# Reading a nanobody interface on an Hsp90-activator-like domain

The residue to notice first on this site is an arginine: a long, positively charged side chain on a strand, in a neighborhood of greasy side chains with a glycine-bearing helix alongside. The target is the Activator of Hsp90 ATPase homologue 1/2-like C-terminal domain-containing protein from Acidimicrobiales, and the binder is a nanobody. Structures and outcomes alike are computational: binding was predicted in silico, from a model's rating of each interface, and nothing was measured in the laboratory.

Target sequence: MTDLAHGTVVVDRHYPHPPTAVFAAYSDIEQRSAWSAPSDAEELVFDSHDFRIGGADEFRCGLKGNLVFAGTTRYEQIVDGSLIVFTETVSMNGDLRAVSLVTWHVEADGDGSKLTITDQVTSFGGPDEIEGHRAGYTGILDQLDRFLSTSR

Starting nanobody: QVQLVESGGRLVQTGGSLRLSCAASGDISRIEIMGWFRQAPGKEREFVAAIDVGDGSTYYADSVAGRFTISRDNAKNTVALQMNSLKPEDTAIYYCAAVDYPGPYFGHIYWGQGTQVTVSS

Modelled complex:
């Protein structure tokens, strides 16, 4: 905890699927578990989950077989089919790495959807870690595209 | 920005031993985990072993635990995989991996080109 940085990461993606399908990919725990890792070499496992305003998720993630990150998501606002706002902490081997306020916003976009993720992050690992958040979100948005394309 | 070069893959007999090596170079200051994955023909790439660059903790897939040992030379930025009691099921291309975990999910995984290990009966 020696390199304090702050930043805002905004990423967006168009999906040729209705907003209800894009939102359900997050809100349905079985669907979310299928795509939440940013690559095929990685895994995210939910130890507990409670998708509701005031609920929380506990998760671990990392390389398949070596899950060194742990995190807690706490849901602050949910508007069905449209908006998810949560706070999130991520630790590596017990050391707090980041605290975030994250917004997932799903909107209709032509015949499909636009998903925008906004992450307002405090990092304890310096400004490079904030760019790592951008890379991580890009990876999971690619995985979500693959998931939705298989008619899930 | 990070380069990984594996060496040591070859043909060995069942029950034999083999040591793989991986050298990391480039912008390696943010690498937090180094490890090995393998991929047999027609199968998905699977985890074999990893080492935490910071504290030296080691992790192994159940299928190799007790037979394989991962080690790291911090001064040379190399990792090695000592493989003992090799079985035909260990036949695969072995890939070195280095992981930059700077974010809430994962940052970036760097892969080597792979080295072939073949275990004959």
């Amino acid at each position: 905890m020696t390199d304090l940085a702050h930043g805002t990461v905004v990423v967006d993606r168009h999906y040729p699927h209705p907003p209800t399908a894009v939102f359900a990919a997050y809100s349905d725990i079985e669907q979310r578990s299928a795509w939440s890792a940013p690559s095929d070499a990685e895994e995210l496992v939910f130890d507990s989950h409670d998708f509701r305003i005031g609920g929380a998720d506990e998760f671990r993630c990392g390389l398949k077989g070596n899950l060194v990150f742990a995190g807690t998501t706490r849901y602050e606002q949910i508007v069905d089919g449209s908006l998810i706002v949560f706070t999130e902490t991520v630790s590596m081997n017990g050391d707090l790495r980041a605290v975030s306020l994250v917004t997932w916003h799903v909107e209709a976009d032509g015949d499909g959807s636009k998903l925008t993720i906004t992450d307002q992050v405090t990092s304890f690992g310096g400004p490079d870690e904030i760019e790592g958040h951008r890379a991580g979100y890009t990876g999971i948005l690619d995985q979500l595209d693959r998931f939705l394309s298989t008619s899930r | 920005q990070v380069q990984l070069v594996e060496s040591g893959g070859r043909l060995v007999q069942t029950g034999g031993s083999l040591r793989l090596s991986c050298a990391a170079s480039g912008d390696i200051s943010r690498i937090e985990i180094m490890g090995w994955f393998r991929q047999a023909p027609g199968k998905e790439r699977e985890f074999v072993a990893a080492i935490d660059v910071g504290d030296g903790s080691t992790y192994y897939a159940d299928s190799v635990a007790g037979r394989f040992t991962i080690s790291r030379d911090n001064a040379k930025n190399t990792v090695a995989l000592q493989m003992n009691s090799l079985k035909p099921e260990d036949t695969a291309i072995y890939y070195c991996a280095a992981v930059d975990y700077p974010g809430p999910y994962f940052g970036h995984i760097y892969w080597g080109q792979g080295t072939q290990v073949t275990v004959s009966s």

Numbering runs sequentially along each chain, not by an antibody scheme. The arginine is target Arg97, which the binder's Glu32 (CDR1) met with a salt bridge. CDR3 did most of the remaining work, reaching the strands around Leu63 and Phe69 and the helix around Gly132. Below, "the parent" is always the best design so far.

## The CDR3 tip, between strands and helix

The first mutant was p.Tyr101Ile + p.Pro104Lys + p.Tyr105Thr. It was less likely to bind than the parent, by the model, and was dropped. In the parent, Tyr101 hydrogen-bonded to the backbone of target Leu63 and packed on Phe69, Pro104 lay against His133, and Tyr105 sat among Pro38, Leu44, Tyr137 and Ile140. None of the new side chains was placed confidently. Threonine is much smaller than tyrosine, so that last surface was probably left poorly covered.

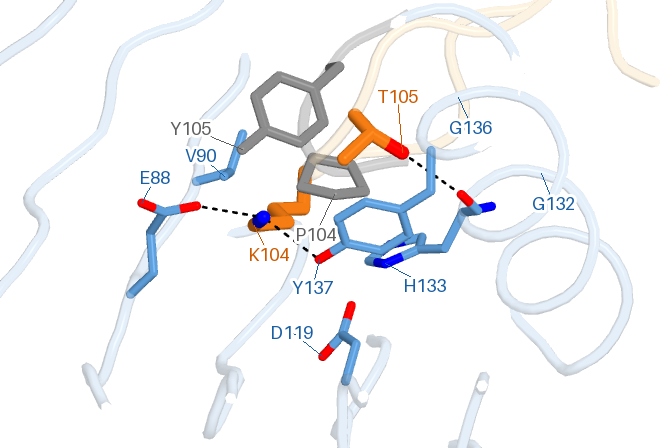
Close-up of p.Pro104Lys and p.Tyr105Thr near target residues Glu88, His133, Gly136 and Tyr137, with the old side chain in gray, the new one in orange and the target's residues in blue. These views use one predicted model apiece and draw its polar contacts as dashes; the description keeps to bonds found in a majority of the models.

Next came p.Phe106Asp alone. The model rated this mutant less likely to bind, and the parent stayed. Phe106 had packed on target Pro38, Glu42, Cys61, Gly62 and Phe69; the aspartate had no reliable position. A small, charged side chain is probably a poor stand-in for an aromatic ring on such a surface, an inference that covers only the loop as it then stood.

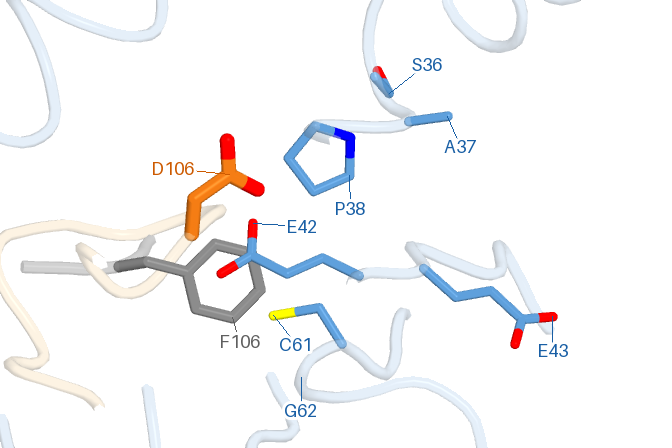
Close-up of p.Phe106Asp near target residues Pro38, Glu42, Cys61 and Gly62.

The same position was then tried with a larger ring, in p.Tyr59Leu + p.Tyr105His + p.Phe106Trp. This too was less likely to bind, by the model, and was not kept. Tyr59 (CDR2) had packed on target Asn66, while Tyr105 and Phe106 held the contacts already described. No replacement was modelled with confidence. Histidine is smaller and more polar than tyrosine, which may have suited the surroundings of Leu44 and Ile140 poorly, but the three effects cannot be separated.

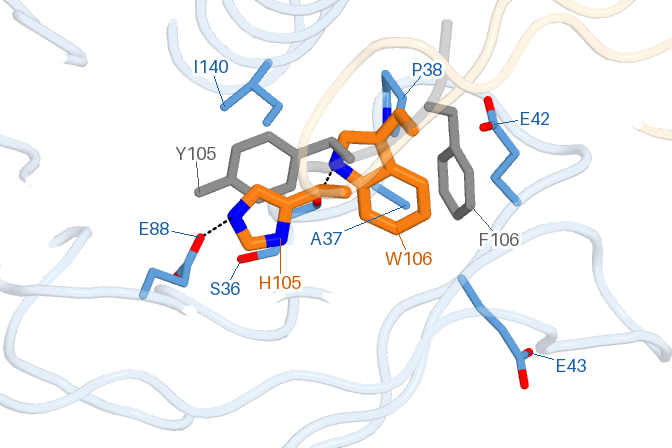
Close-up of p.Tyr105His and p.Phe106Trp near target residues Pro38, Glu42, Glu88 and Ile140.

## CDR1 and CDR3 together

In p.Ile33Tyr + p.Tyr101Arg + p.Tyr105Leu, one substitution fell in CDR1 and two in CDR3. The predicted chance of binding went down, and the parent was retained. Ile33 had made only light contact with target Leu63, Asn66 and Met92, so the better-anchored tyrosines were the larger stake. The new poses were uncertain. Arginine probably paid a price for bringing a charge to the greasy surface of Phe69.

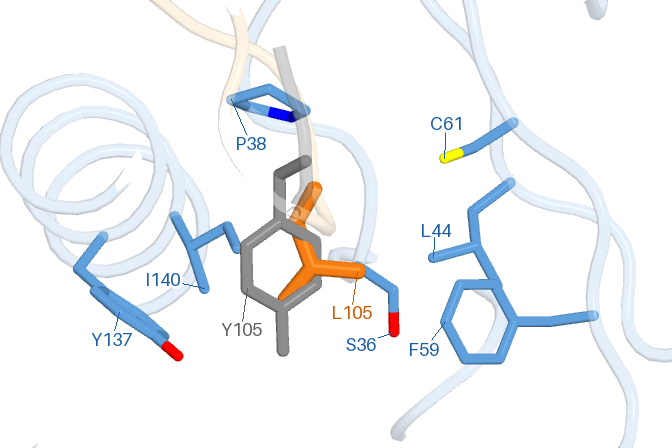
Close-up of p.Tyr105Leu near target residues Pro38, Leu44, Tyr137 and Ile140.

The mutant p.Glu32Asn + p.Gly103Ser + p.Phe106Asp was again less likely to bind, by the model, so nothing was carried forward. Glu32 had packed on target Met92 and paired with Arg97; Gly103 had only grazed Phe69, Glu129, Gly132 and His133. Asparagine is uncharged and cannot keep a salt bridge, but with no confident placement for any of the three, the contacts do not show which change mattered.

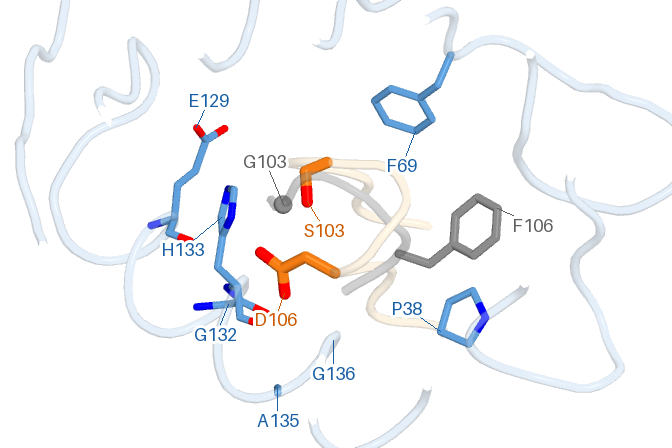
Close-up of p.Gly103Ser and p.Phe106Asp near target residues Phe69, Glu129, Gly132 and Ala135.

Then came p.Gly103Ser + p.Pro104Ala + p.Phe106Asp, with Glu32 left in place. This mutant was far more likely to bind, by the model, and became the new parent. Ser103 packed on target Glu129 and Gly132 and hydrogen-bonded to the backbone of Gly132. Position 104 moved from His133 to Phe69 and Val90, and Asp106 settled against Gly132 and Ala135. Elsewhere, Tyr59 gained a hydrogen bond to Asn93, and the backbone of Pro102 gained one to Arg97. Serine has a hydroxyl that glycine lacks, a likely part of the gain. The credit belongs to the set: aspartate at 106 had failed in other company.

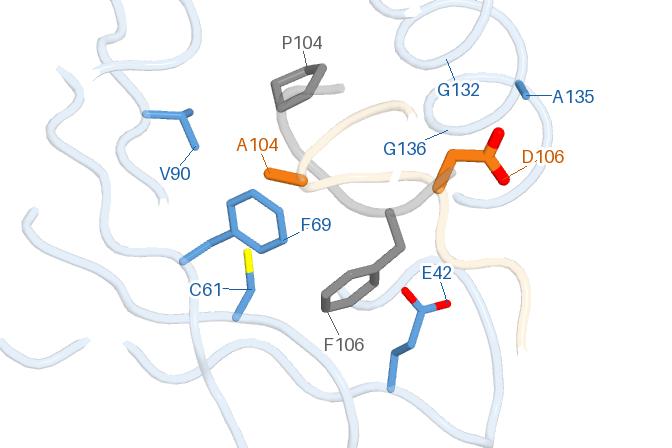
Close-up of p.Pro104Ala and p.Phe106Asp near target residues Phe69, Val90, Gly132 and Ala135.

## From the helix acids to the strand edge

On this new parent, p.Arg30Tyr + p.Ala104Met + p.Asp106Leu was tried. The mutant was less likely to bind, by the model, and was set aside. Arg30 had formed a salt bridge with target Asp128; Tyr30 made no steady contact. Met104 kept Phe69 and Val90 and added Phe59 and Cys61, while Leu106 packed on Ala135 and Gly136. The backbone hydrogen bond from Pro102 to Arg97 disappeared. The extra greasy contact did not compensate, perhaps because tyrosine has no charge to offer Asp128.

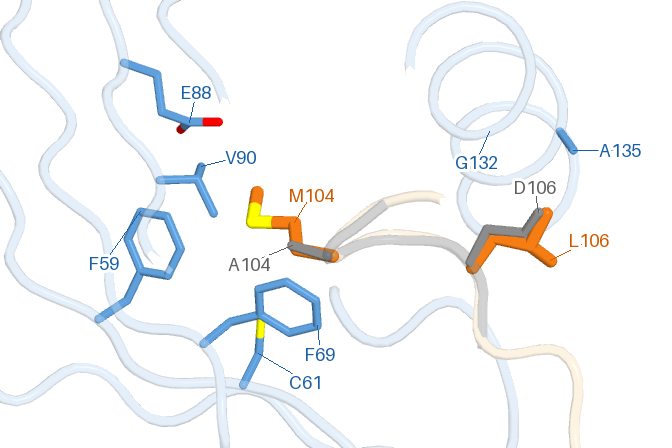
Close-up of p.Ala104Met and p.Asp106Leu near target residues Phe59, Phe69, Val90 and Ala135.

The mutant p.Asp52Gln + p.Asp106Gln + p.Gly107Asn was far less likely to bind, by the model, and the parent held. Asp52 (CDR2) had hydrogen-bonded to target Asn93, Asp106 had packed on Gly132 and Ala135, and Gly107 had lightly touched Glu42. All three new side chains were poorly resolved. Glutamine removes aspartate's negative charge, yet Asp106 showed no charged partner, so the contacts do not explain the size of the drop.

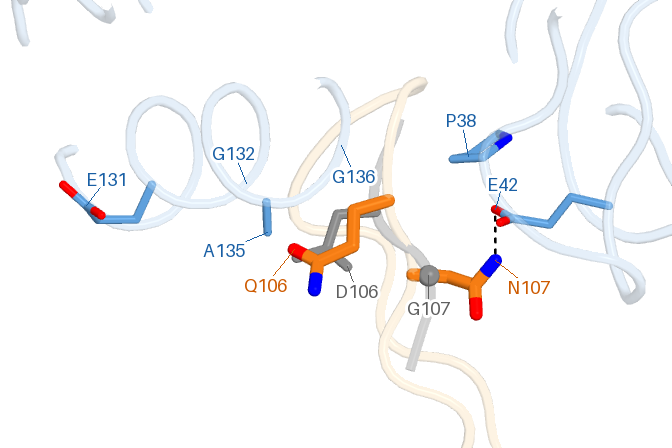
Close-up of p.Asp106Gln and p.Gly107Asn near target residues Glu42, Gly132, Ala135 and Gly136.

With p.Glu32Asp + p.Pro102Lys + p.Gly107Ala, the model judged binding more likely, and this mutant replaced the parent. Asp32 still packed on target Met92 but, being shorter, lost the salt bridge with Arg97. Lys102 lightly touched Arg97, Asp128, Glu129 and Gly132, and Ala107 packed on Glu42. A positive charge near two acids, Asp128 and Glu129, is a plausible source of help, though the three substitutions were never separated.

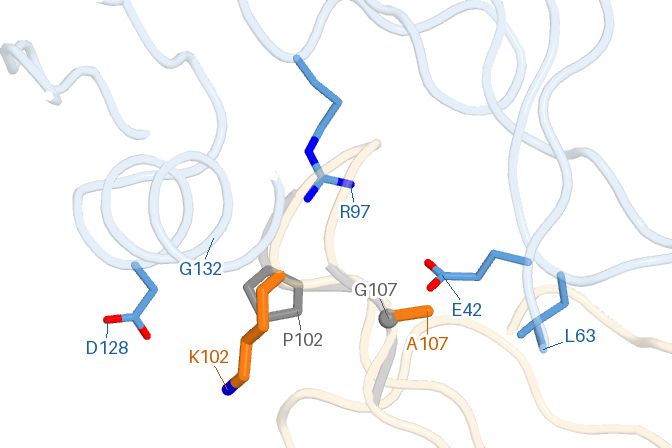
Close-up of p.Pro102Lys and p.Gly107Ala near target residues Glu42, Arg97, Asp128 and Gly132.

## CDR2 over Asn93

A single substitution followed, p.Asp52Met. It made the nanobody more likely to bind, by the model, and was carried forward. Asp52 had hydrogen-bonded to target Asn93; Met52 packed on Asn93 and Met92 instead. Asp55 took up a hydrogen bond to Asn93, Tyr101 reached Met92, and Ile33 shifted from Met92 to Val68. Methionine's greasy side chain probably suits Met92 better than a charged one.

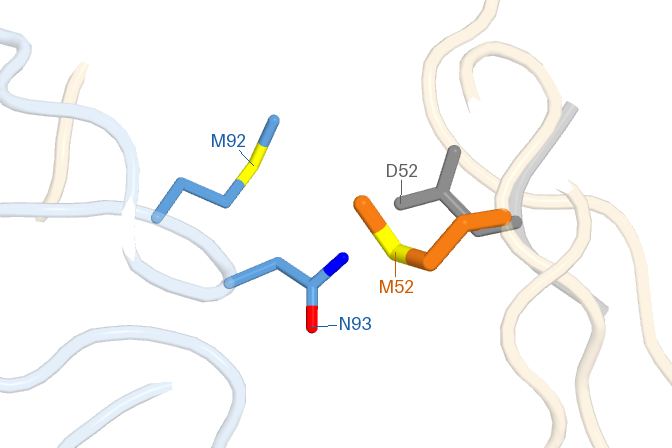
Close-up of p.Asp52Met near target residues Met92 and Asn93.

## The loop facing Gly132

The mutant p.Ile33Asp + p.Ser103Gly + p.Tyr105Thr was far less likely to bind, by the model, and the parent stayed. Ile33 had packed on target Val68, Ser103 had held Glu129 and Gly132, and Tyr105 had hydrogen-bonded to Glu88 while packing on Gly136 and Ile140. The replacements had no dependable poses. Placing a charge where Ile33 met Val68 was likely unfavorable, but it was one change of three.

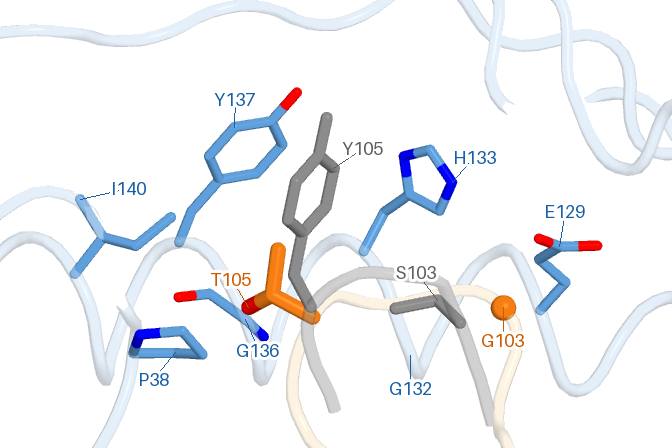
Close-up of p.Ser103Gly and p.Tyr105Thr, laid onto the parent's pose, near target residues Glu129, Gly132, Gly136 and Ile140.

In p.Tyr101Phe + p.Ser103Gly + p.Ala107His, the first substitution removed only a hydroxyl. The predicted chance of binding fell sharply, and the mutant was rejected. Tyr101 had packed on target Gly62, Val68, Phe69 and Met92, with its side chain hydrogen-bonded to the backbone of Leu63 and its own backbone to Arg97. Phenylalanine cannot make the side-chain bond, which may be part of the loss. The new poses were not confident.

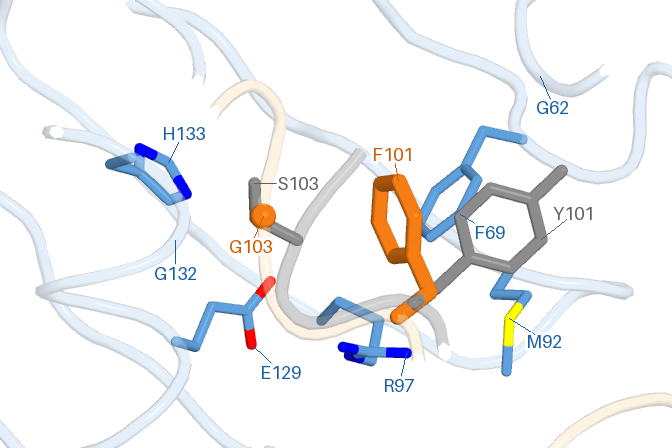
Close-up of p.Tyr101Phe and p.Ser103Gly, laid onto the parent's pose, near target residues Phe69, Met92, Arg97 and Gly132.

The change p.Ser103Gly was then made alone. It left the nanobody less likely to bind, by the model, and the parent was kept. The hydrogen bond to the backbone of Gly132 was gone, and Gly103 only brushed target Phe69, Arg97 and Glu129. Lys102 gained a salt bridge with Asp128 and Ile33 regained Met92, apparently too little to offset the missing hydroxyl.

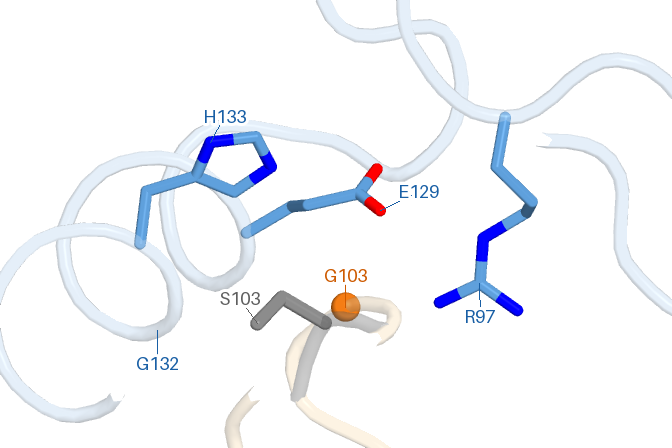
Close-up of p.Ser103Gly near target residues Arg97, Glu129, Gly132 and His133.

Next, p.Ser103Thr + p.Tyr105Met + p.Asp106Ala was far less likely to bind, by the model, and was discarded. Thr103 kept serine's contacts, hydrogen bond included, and added target His133. Met105 packed on His133, Gly136 and Tyr137 but lost the hydrogen bond to Glu88, and Ala106 touched its surroundings only weakly. Methionine lacks tyrosine's ring and hydroxyl, a probable contributor.

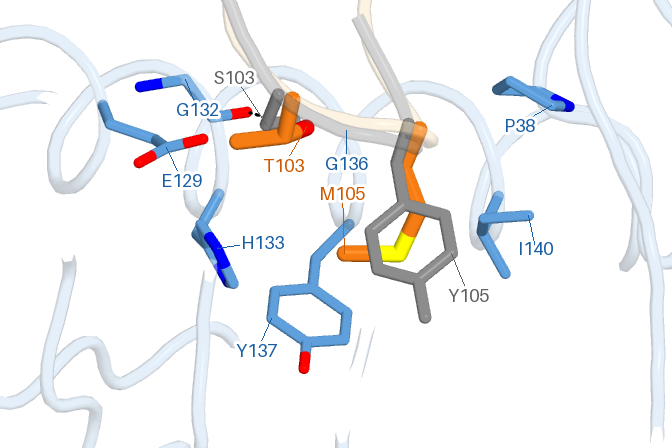
Close-up of p.Ser103Thr and p.Tyr105Met near target residues Glu129, Gly132, His133 and Tyr137.

The mutant p.Asp55Ser + p.Ser103Thr + p.Ala107Tyr was likewise far less likely to bind, by the model, and the parent remained. Ser55 kept the hydrogen bond to target Asn93, and Tyr107 gained one to Glu42 along with packing on Leu63. But Thr103 lost its hydrogen bond to Gly132, Tyr105 lost the one to Glu88, and Ala104 lost Val90. Tyrosine's bulk at 107 may have disturbed its neighbors.

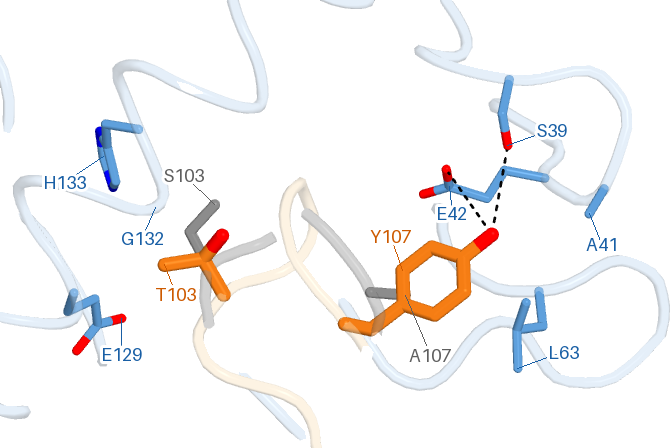
Close-up of p.Ser103Thr and p.Ala107Tyr near target residues Glu42, Leu63, Gly132 and His133.

The best design overall was therefore the parent created by p.Asp52Met, far more likely to bind than the starting nanobody, by the model.

Final nanobody: QVQLVESGGRLVQTGGSLRLSCAASGDISRIDIMGWFRQAPGKEREFVAAIMVGDGSTYYADSVAGRFTISRDNAKNTVALQMNSLKPEDTAIYYCAAVDYKSAYDAHIYWGQGTQVTVSS

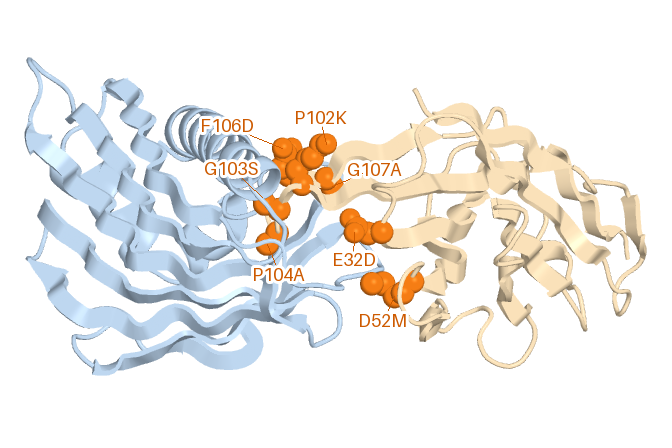
The whole final complex, with the target in pale blue, the binder in pale orange and the side chains that differ from the start as orange spheres.

## What this target wants from a binder

The predictions favor a CDR3 that meets both strands and helix. At 101 they favor tyrosine, which packs on Phe69 and hydrogen-bonds to the Leu63 backbone; isoleucine, arginine and phenylalanine all appeared in losing mutants. At 105 they again favor tyrosine, over threonine, histidine, leucine and methionine. Those changes always came in company, so the evidence is consistent rather than isolated.

The clearest lesson at the helix is a small side chain with a hydroxyl at 103: serine beat glycine in a direct comparison, while threonine lost only in combinations. Alanine at 104 and aspartate at 106 are favored alongside that serine, but aspartate at 106 failed in the original loop. At 107, alanine is the safer choice, since asparagine, histidine and tyrosine all came with large predicted losses, though never alone.

Around Asn93 and Met92, a greasy methionine at 52 is favored by a direct comparison, with Asp55 and Tyr59 supplying hydrogen bonds to Asn93. Near the helix acids, positive charge at 30 and 102 looks suitable. The salt bridge to Arg97 seems dispensable, as the shorter Asp32 lost it within an improved mutant. The main things to avoid, as far as the predictions show, are replacing the CDR3 tyrosines, placing charge against Val68 or Phe69, and assuming that added contacts mean better predicted binding.